# Editing a minibinder against an ABM domain-containing protein

This site on an ABM domain-containing protein from Gammaproteobacteria posed a mixed chemical problem: its largely helical surface interleaved greasy side chains with acids and arginines. An 83-residue minibinder had to cover the nonpolar patches while accommodating the charges beside them.

Target sequence: MSILVQFQFNHAHENSQLIKDFFTEILPDTRSFDGNISAHLFQNSQVDKALVLYEEWQSEAHFKNYIGWRKDIGDFDRLGALLAQEPNISILSKEV

Starting binder: GNELSDEAVRRFARVMLRVVPGFPEEDLEAIAERMREVARRAEAPLPLDVPFGYGVAAARRRGLVTDEQAKELVRAVKEEARR

This is the structural model for those sequences.
């Protein structure tokens, strides 16, 4: 059963471009990872400097394998250094 | 922002060459410039392991290290940065 994962990012205003650059660099590998359906970074049009990442995965197990890989190669340490606090992560299943 | 010292760059290079003997010098120079750029663009202080992490990622993106070498490099640069 496919899932939608939402990441809401908290960051200092001055790091916004570095965060966008970071995702420009890494999302091609996300889209190529086993079980990925899609991955896109969005700017909230109504809340200044709010970035939201949406990823679709074939299953939660696929998503967890991907997250483990990103952690192992240091990408989440790099991202964390750009954020004011941990991102808010929601794992969503379609209801309708 | 922060400026990455020549000494920090040399420390990264030593770790890189220990894990990947023979890593190309011109690629090391390009990676050093990438790490300096990240440090210069940061508006808040970054721990040294952050620009080092960008150096490892740059090596990986250049196809010059395997995923297993990248895992070892991440561990080794964190140890180096804590000094």
């Amino acid at each position: 059963m496919s899932i939608l994962v939402q990441f809401q990012f908290n960051h200092a205003h001055e790091n916004s471009q570095l965060i966008k650059d970071f995702f420009t660099e890494i999302l091609p590998d996300t889209r190529s990872f086993d079980g990925n359906i899609s991955a896109h970074l969005f700017q909230n049009s109504q809340v200044d400097k709010a970035l939201v990442l949406y990823e679709e995965w074939q299953s939660e197990a696929h998503f967890k394998n991907y997250i483990g890989w990103r952690k192992d190669i240091g990408d989440f340490d790099r991202l964390g250094a750009l954020l004011a606090q941990e991102p808010n992560i929601s794992i969503l299943s379609k209801e309708v | 922002g922060n400026e990455l010292s020549d000494e920090a760059v040399r420390r990264f290079a030593r770790v890189m060459l220990r894990v990947v003997p023979g890593f190309p010098e011109e690629d090391l120079e390009a990676i050093a410039e990438r790490m300096r750029e990240v440090a210069r663009r940061a508006e808040a202080p970054l721990p040294l392991d952050v620009p080092f992490g960008y150096g490892v990622a740059a090596a990986r993106r250049r196809g010059l290290v395997t995923d297993e070498q990248a895992k070892e490099l991440v561990r080794a640069v964190k140890e180096e940065a804590r000094r």

Every effect described here rested on a computer model's assessment of the interface, so structures and outcomes alike were computed, not measured. Each design was made from the running best and compared with it, and edits were discarded unless described as kept. Edited positions always belong to the binder.

## p.Val74Phe

Val74, in helix 4, rested against the target's Ile73 and Gly74. With p.Val74Phe in place, the binder was predicted to underperform the starting design. No reliable binding pose emerged, perhaps because a phenyl ring needed more room than this close approach to the target's backbone allowed.

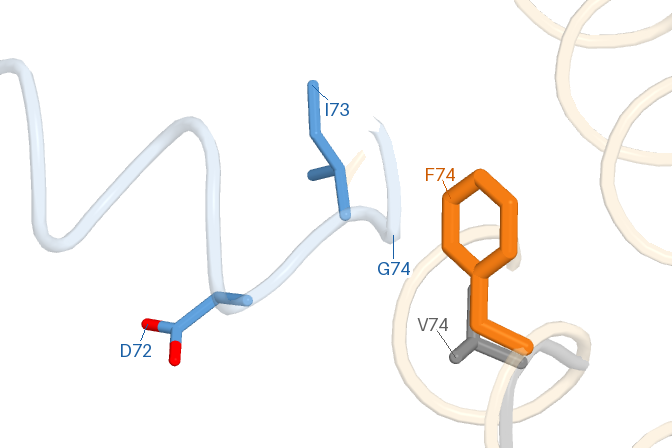
p.Val74Phe overlaid on the earlier pose near Asp72, Ile73 and Gly74, with the old side chain gray, the new one orange and target residues blue. Only one of the repeated predictions is pictured each time, with dashes for its possible hydrogen bonds; the text counts only contacts that most of the models share.

## p.Val50Leu

Val50, in helix 3, packed against the target's Ala81. Predicted binding with p.Val50Leu worsened. The binder's placement became uncertain, suggesting that even one extra carbon fitted poorly here.

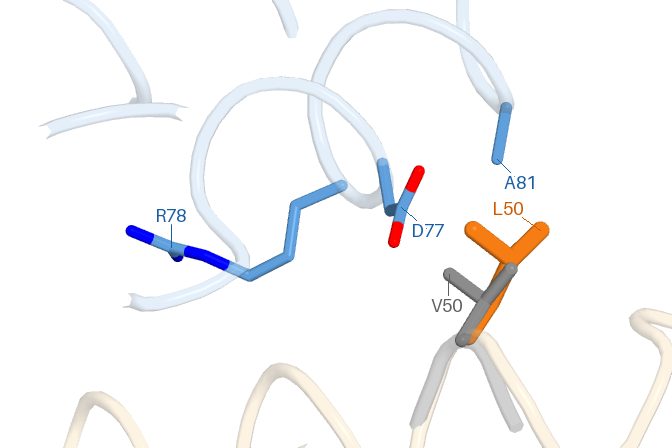
p.Val50Leu overlaid on the earlier pose near target Asp77, Arg78 and Ala81.

## p.Glu43Pro/p.Phe52Tyr

The loop residue Glu43 touched the target's Glu14 despite their like charges, while Phe52 in helix 3 had no consistent target contact. When p.Glu43Pro/p.Phe52Tyr was introduced, modelled binding was weakened. No dependable pose remained. Proline may have distorted the loop, or the new hydroxyl may have disturbed the binder's own packing.

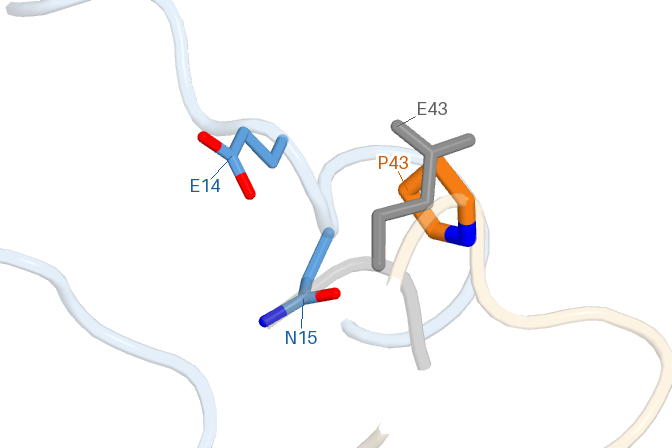
p.Glu43Pro beside target Glu14 and Asn15.

## p.Arg61Val/p.Lys78Arg

Arg61 in helix 3 packed on the target's Glu25, hydrogen-bonded to its backbone and formed salt bridges with Glu25 and Asp29. Lys78 in helix 4 paired with target Asp77. The predicted affinity of the p.Arg61Val/p.Lys78Arg variant came out behind. Its pose was unresolved. Valine cannot form salt bridges, a plausible cost, though the second edit may have contributed.

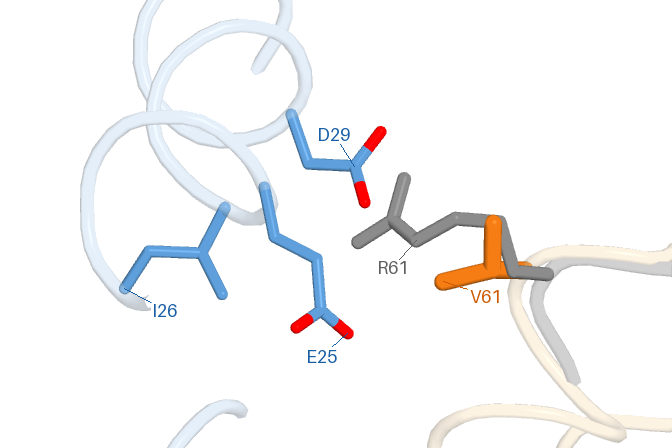
p.Arg61Val overlaid on the earlier pose near target Glu25, Ile26 and Asp29.

## p.Arg41Asn/p.Gly53Gln

Arg41 in helix 2 lay against the target's Leu18 and paired with its Asp21, while Gly53 in helix 3 only grazed target Arg78. With p.Arg41Asn/p.Gly53Gln in place, the binder was predicted to outperform the running best, and both edits were kept.

Gln53 now packed on Arg78, whereas Asn41 lost the salt bridge and merely brushed Leu18. The binder's Arg61 also lost its hydrogen bond to Glu25's backbone. Glutamine's added surface and greater helix preference may have outweighed these losses, but neither edit was tested alone.

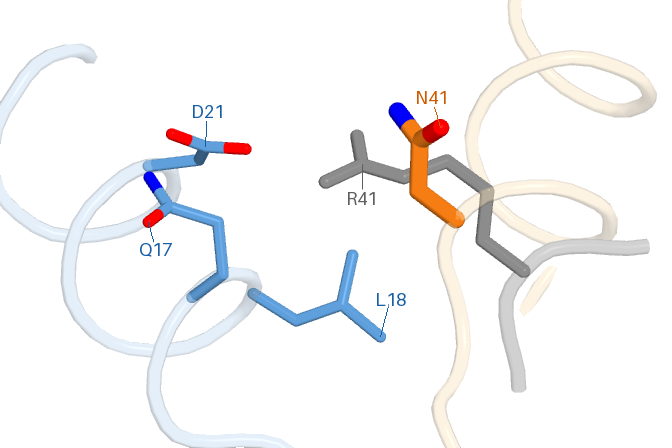
p.Arg41Asn beside target Gln17, Leu18 and Asp21.

## p.Leu46Val/p.Arg61Lys

Leu46, in a loop, lightly touched the target's Asn15 and Leu82, and Arg61 still packed and paired with target Glu25. Computed binding with p.Leu46Val/p.Arg61Lys worsened sharply. The model found no convincing pose. Both edits preserved chemical class, so reach or shape may have mattered at one or both positions.

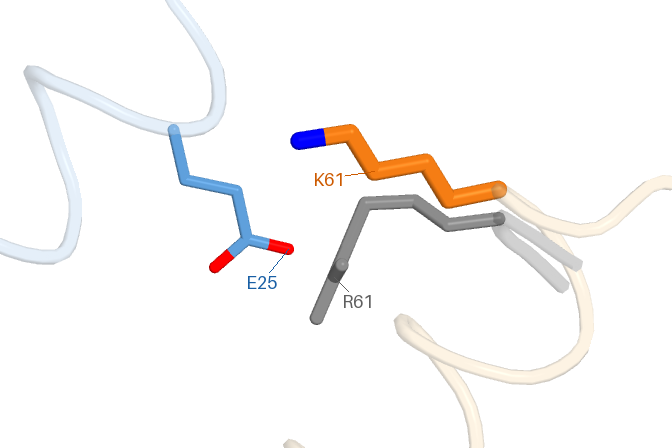
p.Arg61Lys beside target Glu25.

## p.Ala44Pro

Ala44 sat in a loop with no lasting target contact. When p.Ala44Pro was introduced into the running best, predicted binding was greatly improved, and the edit was kept.

Pro44 made no steady contact either, but the binder's Asn41 now packed on target Leu18, and its Leu46 on target Ala81. Proline restricts backbone rotation, so it probably held the loop in a shape that presented these neighbours well.

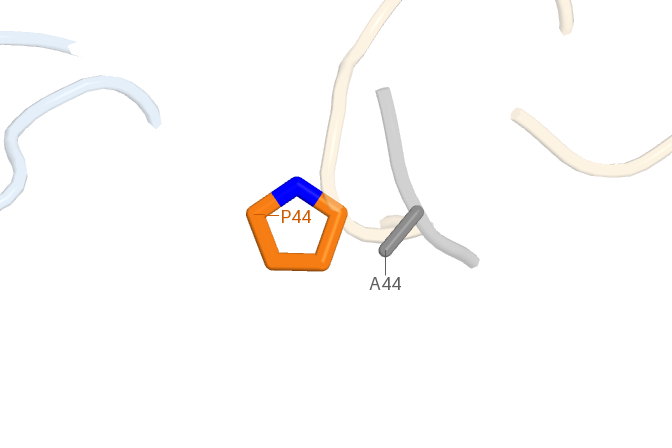
p.Ala44Pro with the old binder overlaid on the new pose and no target residue near enough to draw.

## p.Leu46Ile/p.Lys71Glu

Leu46 lay against the target's Ala81, and Lys71 in helix 4 against its Asp72. The modelled affinity of the p.Leu46Ile/p.Lys71Glu variant came out far behind. No pose could be trusted. Glutamate could have been repelled by Asp72, and isoleucine's branching near the backbone could have strained the loop.

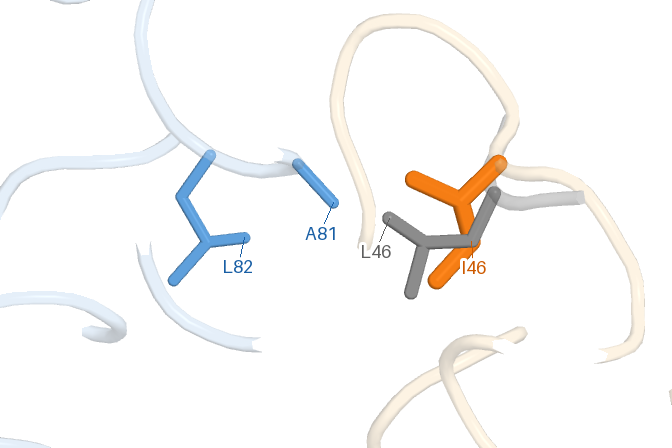
p.Leu46Ile overlaid on the earlier pose near target Ala81 and Leu82.

## p.Arg60Ser/p.Lys71His

Arg60 in helix 3 packed on the target's Ile73 and formed a salt bridge with Asp75, close to the like-charged Arg70 and Arg78. Lys71 touched target Asp72. With p.Arg60Ser/p.Lys71His in place, the binder was predicted to fall far short of the running best.

His71 still touched Asp72, but Ser60 had no stable target contact. Losing arginine's reach and charge seemed the likelier cause, although histidine's share was unknown.

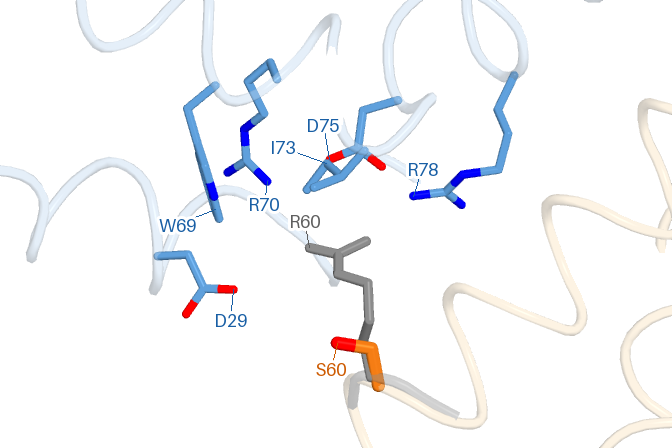
p.Arg60Ser among target Asp29, Trp69, Arg70, Ile73, Asp75 and Arg78.

## p.Val50Leu/p.Arg60Lys

Val50 met the target's Ala81, while Arg60 engaged its Ile73 and Asp75. Expected binding with p.Val50Leu/p.Arg60Lys worsened greatly. The complex had no well-defined arrangement. Leucine alone had already been unfavorable at position 50, so this said little about lysine at position 60.

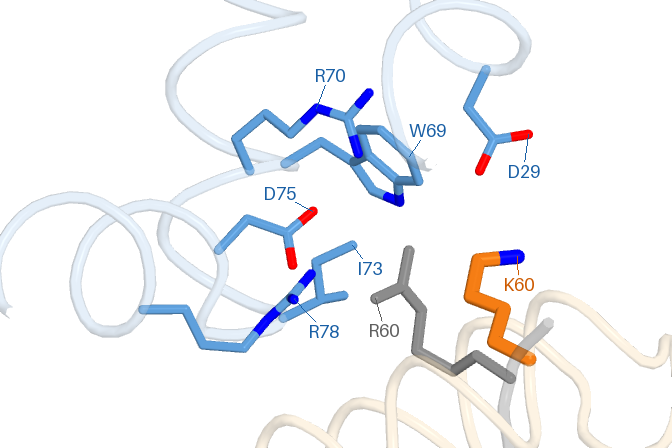
p.Arg60Lys among target Asp29, Trp69, Arg70, Ile73, Asp75 and Arg78.

## p.Val50Phe

Val50's packing partner on the target was Ala81. When p.Val50Phe was introduced, computed binding was greatly weakened.

Yet Phe50 touched target Asp77, Arg78 and Ala81, and the binder's Arg34 and Arg60 gained salt bridges to Glu25 and Asp29, respectively. The binder's Ala57, however, lost its packing on Arg78. The added contacts did not explain the outcome; as with leucine, extra bulk may have kept helix 3 from seating properly.

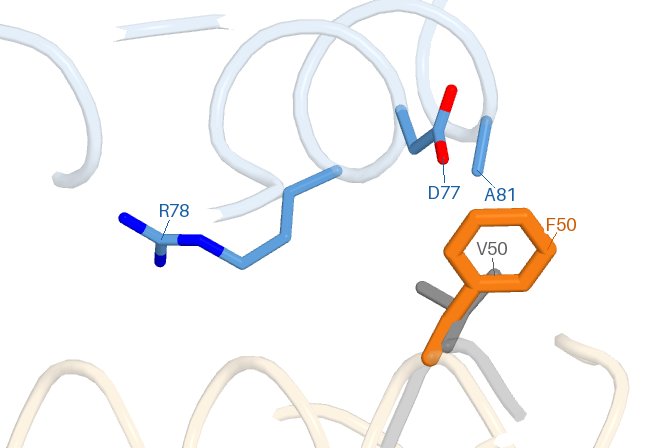
p.Val50Phe beside target Asp77, Arg78 and Ala81.

## p.Gln53Asn/p.Ala57Glu

In helix 3, Gln53 packed on the target's Asp77 and Arg78, and Ala57 on Arg78. The predicted affinity of the p.Gln53Asn/p.Ala57Glu variant came out far behind. The binder could not be placed reliably. Asparagine may have been too short, or glutamate too bulky and acidic for a spot flanked by target carboxylates.

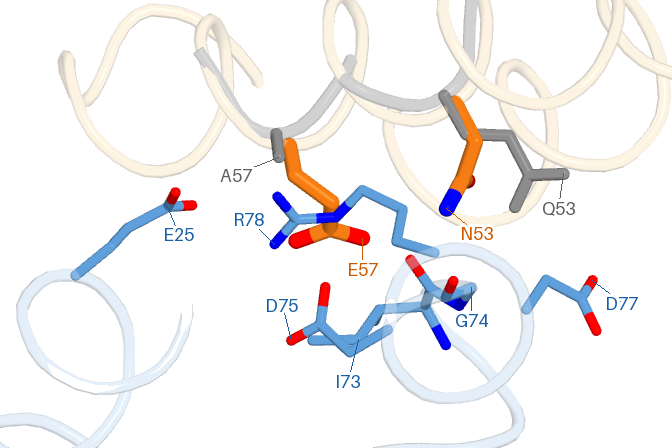
p.Gln53Asn/p.Ala57Glu overlaid on the earlier pose near target Glu25, Ile73, Gly74, Asp75, Asp77 and Arg78.

## p.Leu46Ala/p.Tyr54Trp

Leu46 covered the target's Ala81, and Tyr54 in helix 3 lay against its Arg78. With p.Leu46Ala/p.Tyr54Trp in place, the binder was predicted to underperform by a wide margin. No credible pose appeared. Alanine removed nonpolar surface and tryptophan enlarged the ring, and either could have spoiled the fit.

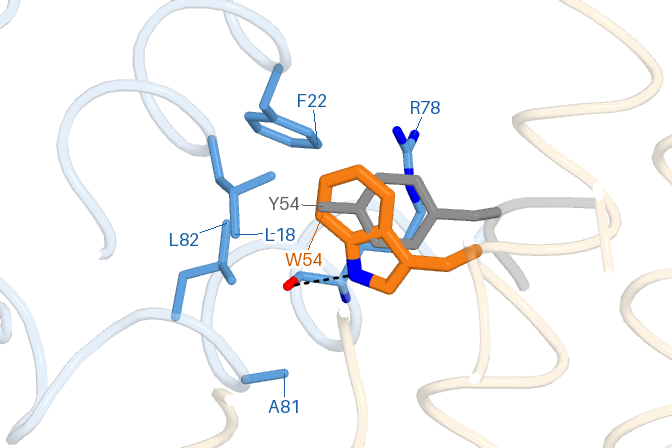
p.Tyr54Trp among target Leu18, Phe22, Arg78, Ala81 and Leu82.

## p.Tyr54Lys

Tyr54 packed on the target's Arg78. Modelled binding with p.Tyr54Lys worsened steeply, and the pose became uncertain. Lysine gave up a flat ring and brought positive charge toward an arginine, both plausible penalties.

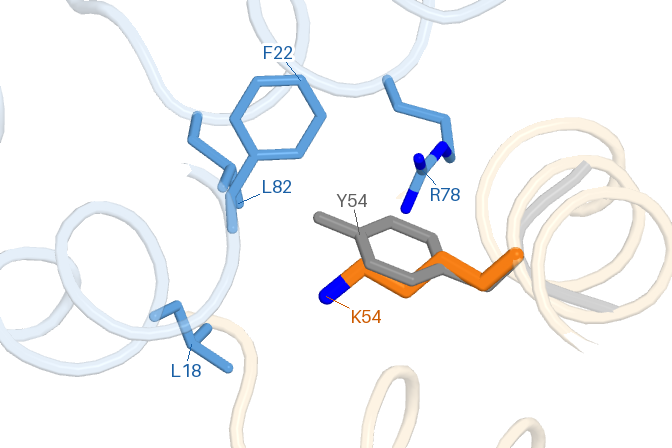
p.Tyr54Lys overlaid on the earlier pose near target Leu18, Phe22, Arg78 and Leu82.

## p.Glu43Asn/p.Lys71Arg

Glu43 touched the target's Glu14 and made a backbone hydrogen bond with its Asn15, while Lys71 rested on target Asp72. When p.Glu43Asn/p.Lys71Arg was introduced, predicted binding was left essentially unchanged, and the running best stood.

Asn43 retained the hydrogen bond but left Glu14, and Arg71 added a salt bridge to its packing on Asp72. The binder's Arg60 gained a bridge to target Asp29, while Ala57 lost contact with target Arg78. Gains and losses may have cancelled.

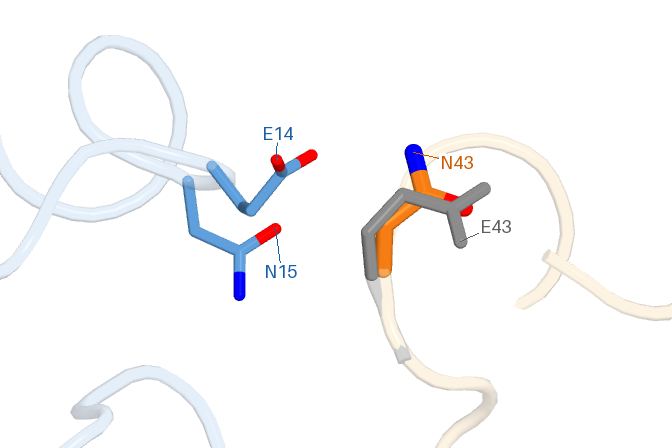
p.Glu43Asn beside target Glu14 and Asn15.

## p.Tyr54Leu/p.Lys71Glu

Tyr54 and Lys71 contacted the target's Arg78 and Asp72, respectively. The computed affinity of the p.Tyr54Leu/p.Lys71Glu variant came out far behind, without a settled pose. Taken with tryptophan and lysine, leucine hinted that tyrosine's particular shape mattered, although an acid facing Asp72 could also explain this loss.

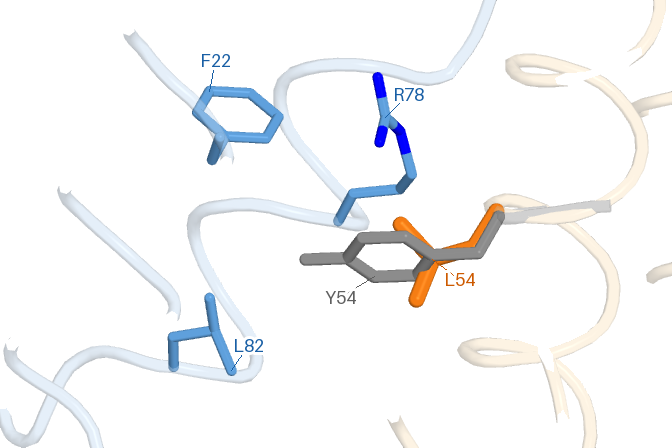
p.Tyr54Leu overlaid on the earlier pose near target Phe22, Arg78 and Leu82.

## p.Asn41Lys/p.Asp67Tyr

Asn41 packed on the target's Leu18, and Asp67 in helix 4 hydrogen-bonded to its Trp69. With p.Asn41Lys/p.Asp67Tyr in place, the binder was predicted to outperform the running best, and both edits were kept.

Lys41 stayed against Leu18. Tyr67 packed on target Trp69, Asp72 and Ile73 and hydrogen-bonded to Asp72, while the binder's Arg60 gained a salt bridge to target Asp29. A ring with a polar tip plausibly suited this mixed patch, though the two edits could not be credited separately.

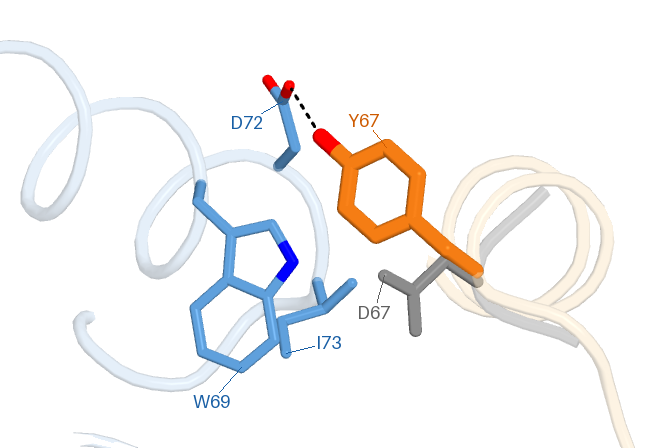
p.Asp67Tyr beside target Trp69, Asp72 and Ile73.

## The resulting binder

The best design overall carried p.Arg41Lys/p.Ala44Pro/p.Gly53Gln/p.Asp67Tyr. It was predicted to bind far better than the start, with a confidently modelled interface.

Final binder: GNELSDEAVRRFARVMLRVVPGFPEEDLEAIAERMREVARKAEPPLPLDVPFQYGVAAARRRGLVTYEQAKELVRAVKEEARR

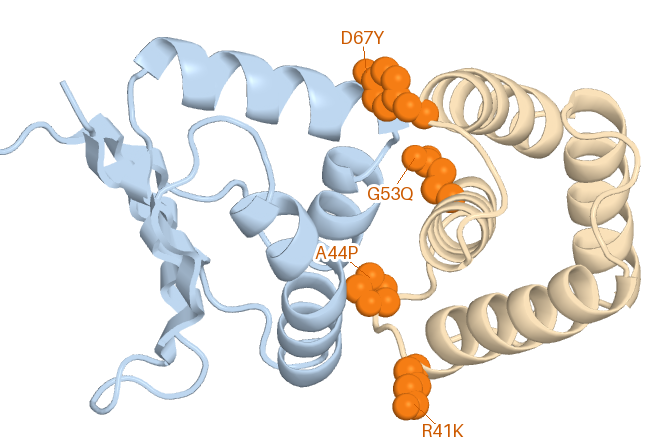
The final complex, with the target pale blue, the binder pale orange and side chains that differ from the start as orange spheres.

## What this target wants from a binder

The predictions favored a close fit of helix 3 against the target's Arg78 and Ala81, using compact Val50 and Ala57, long polar Gln53 and aromatic Tyr54. They also favored proline at binder position 44, which apparently helped position 41 meet target Leu18 and Leu46 meet target Ala81.

Around that core, the preferred binder offered positive charges to the target's acids: Arg60 to Asp29, Arg61 to Glu25, Lys71 near Asp72 and Lys78 to Asp77. Its Tyr67 and small Val74 covered the patch around target Trp69, Ile73 and Gly74.

Single edits argued against larger side chains at binder positions 50 and 74, and against lysine at 54. Paired edits cautioned, less conclusively, against acids at 57 or 71 and against replacing Leu46, Arg60 or Arg61. Overall, the predictions favored good fit and a well-shaped loop over simply adding contacts.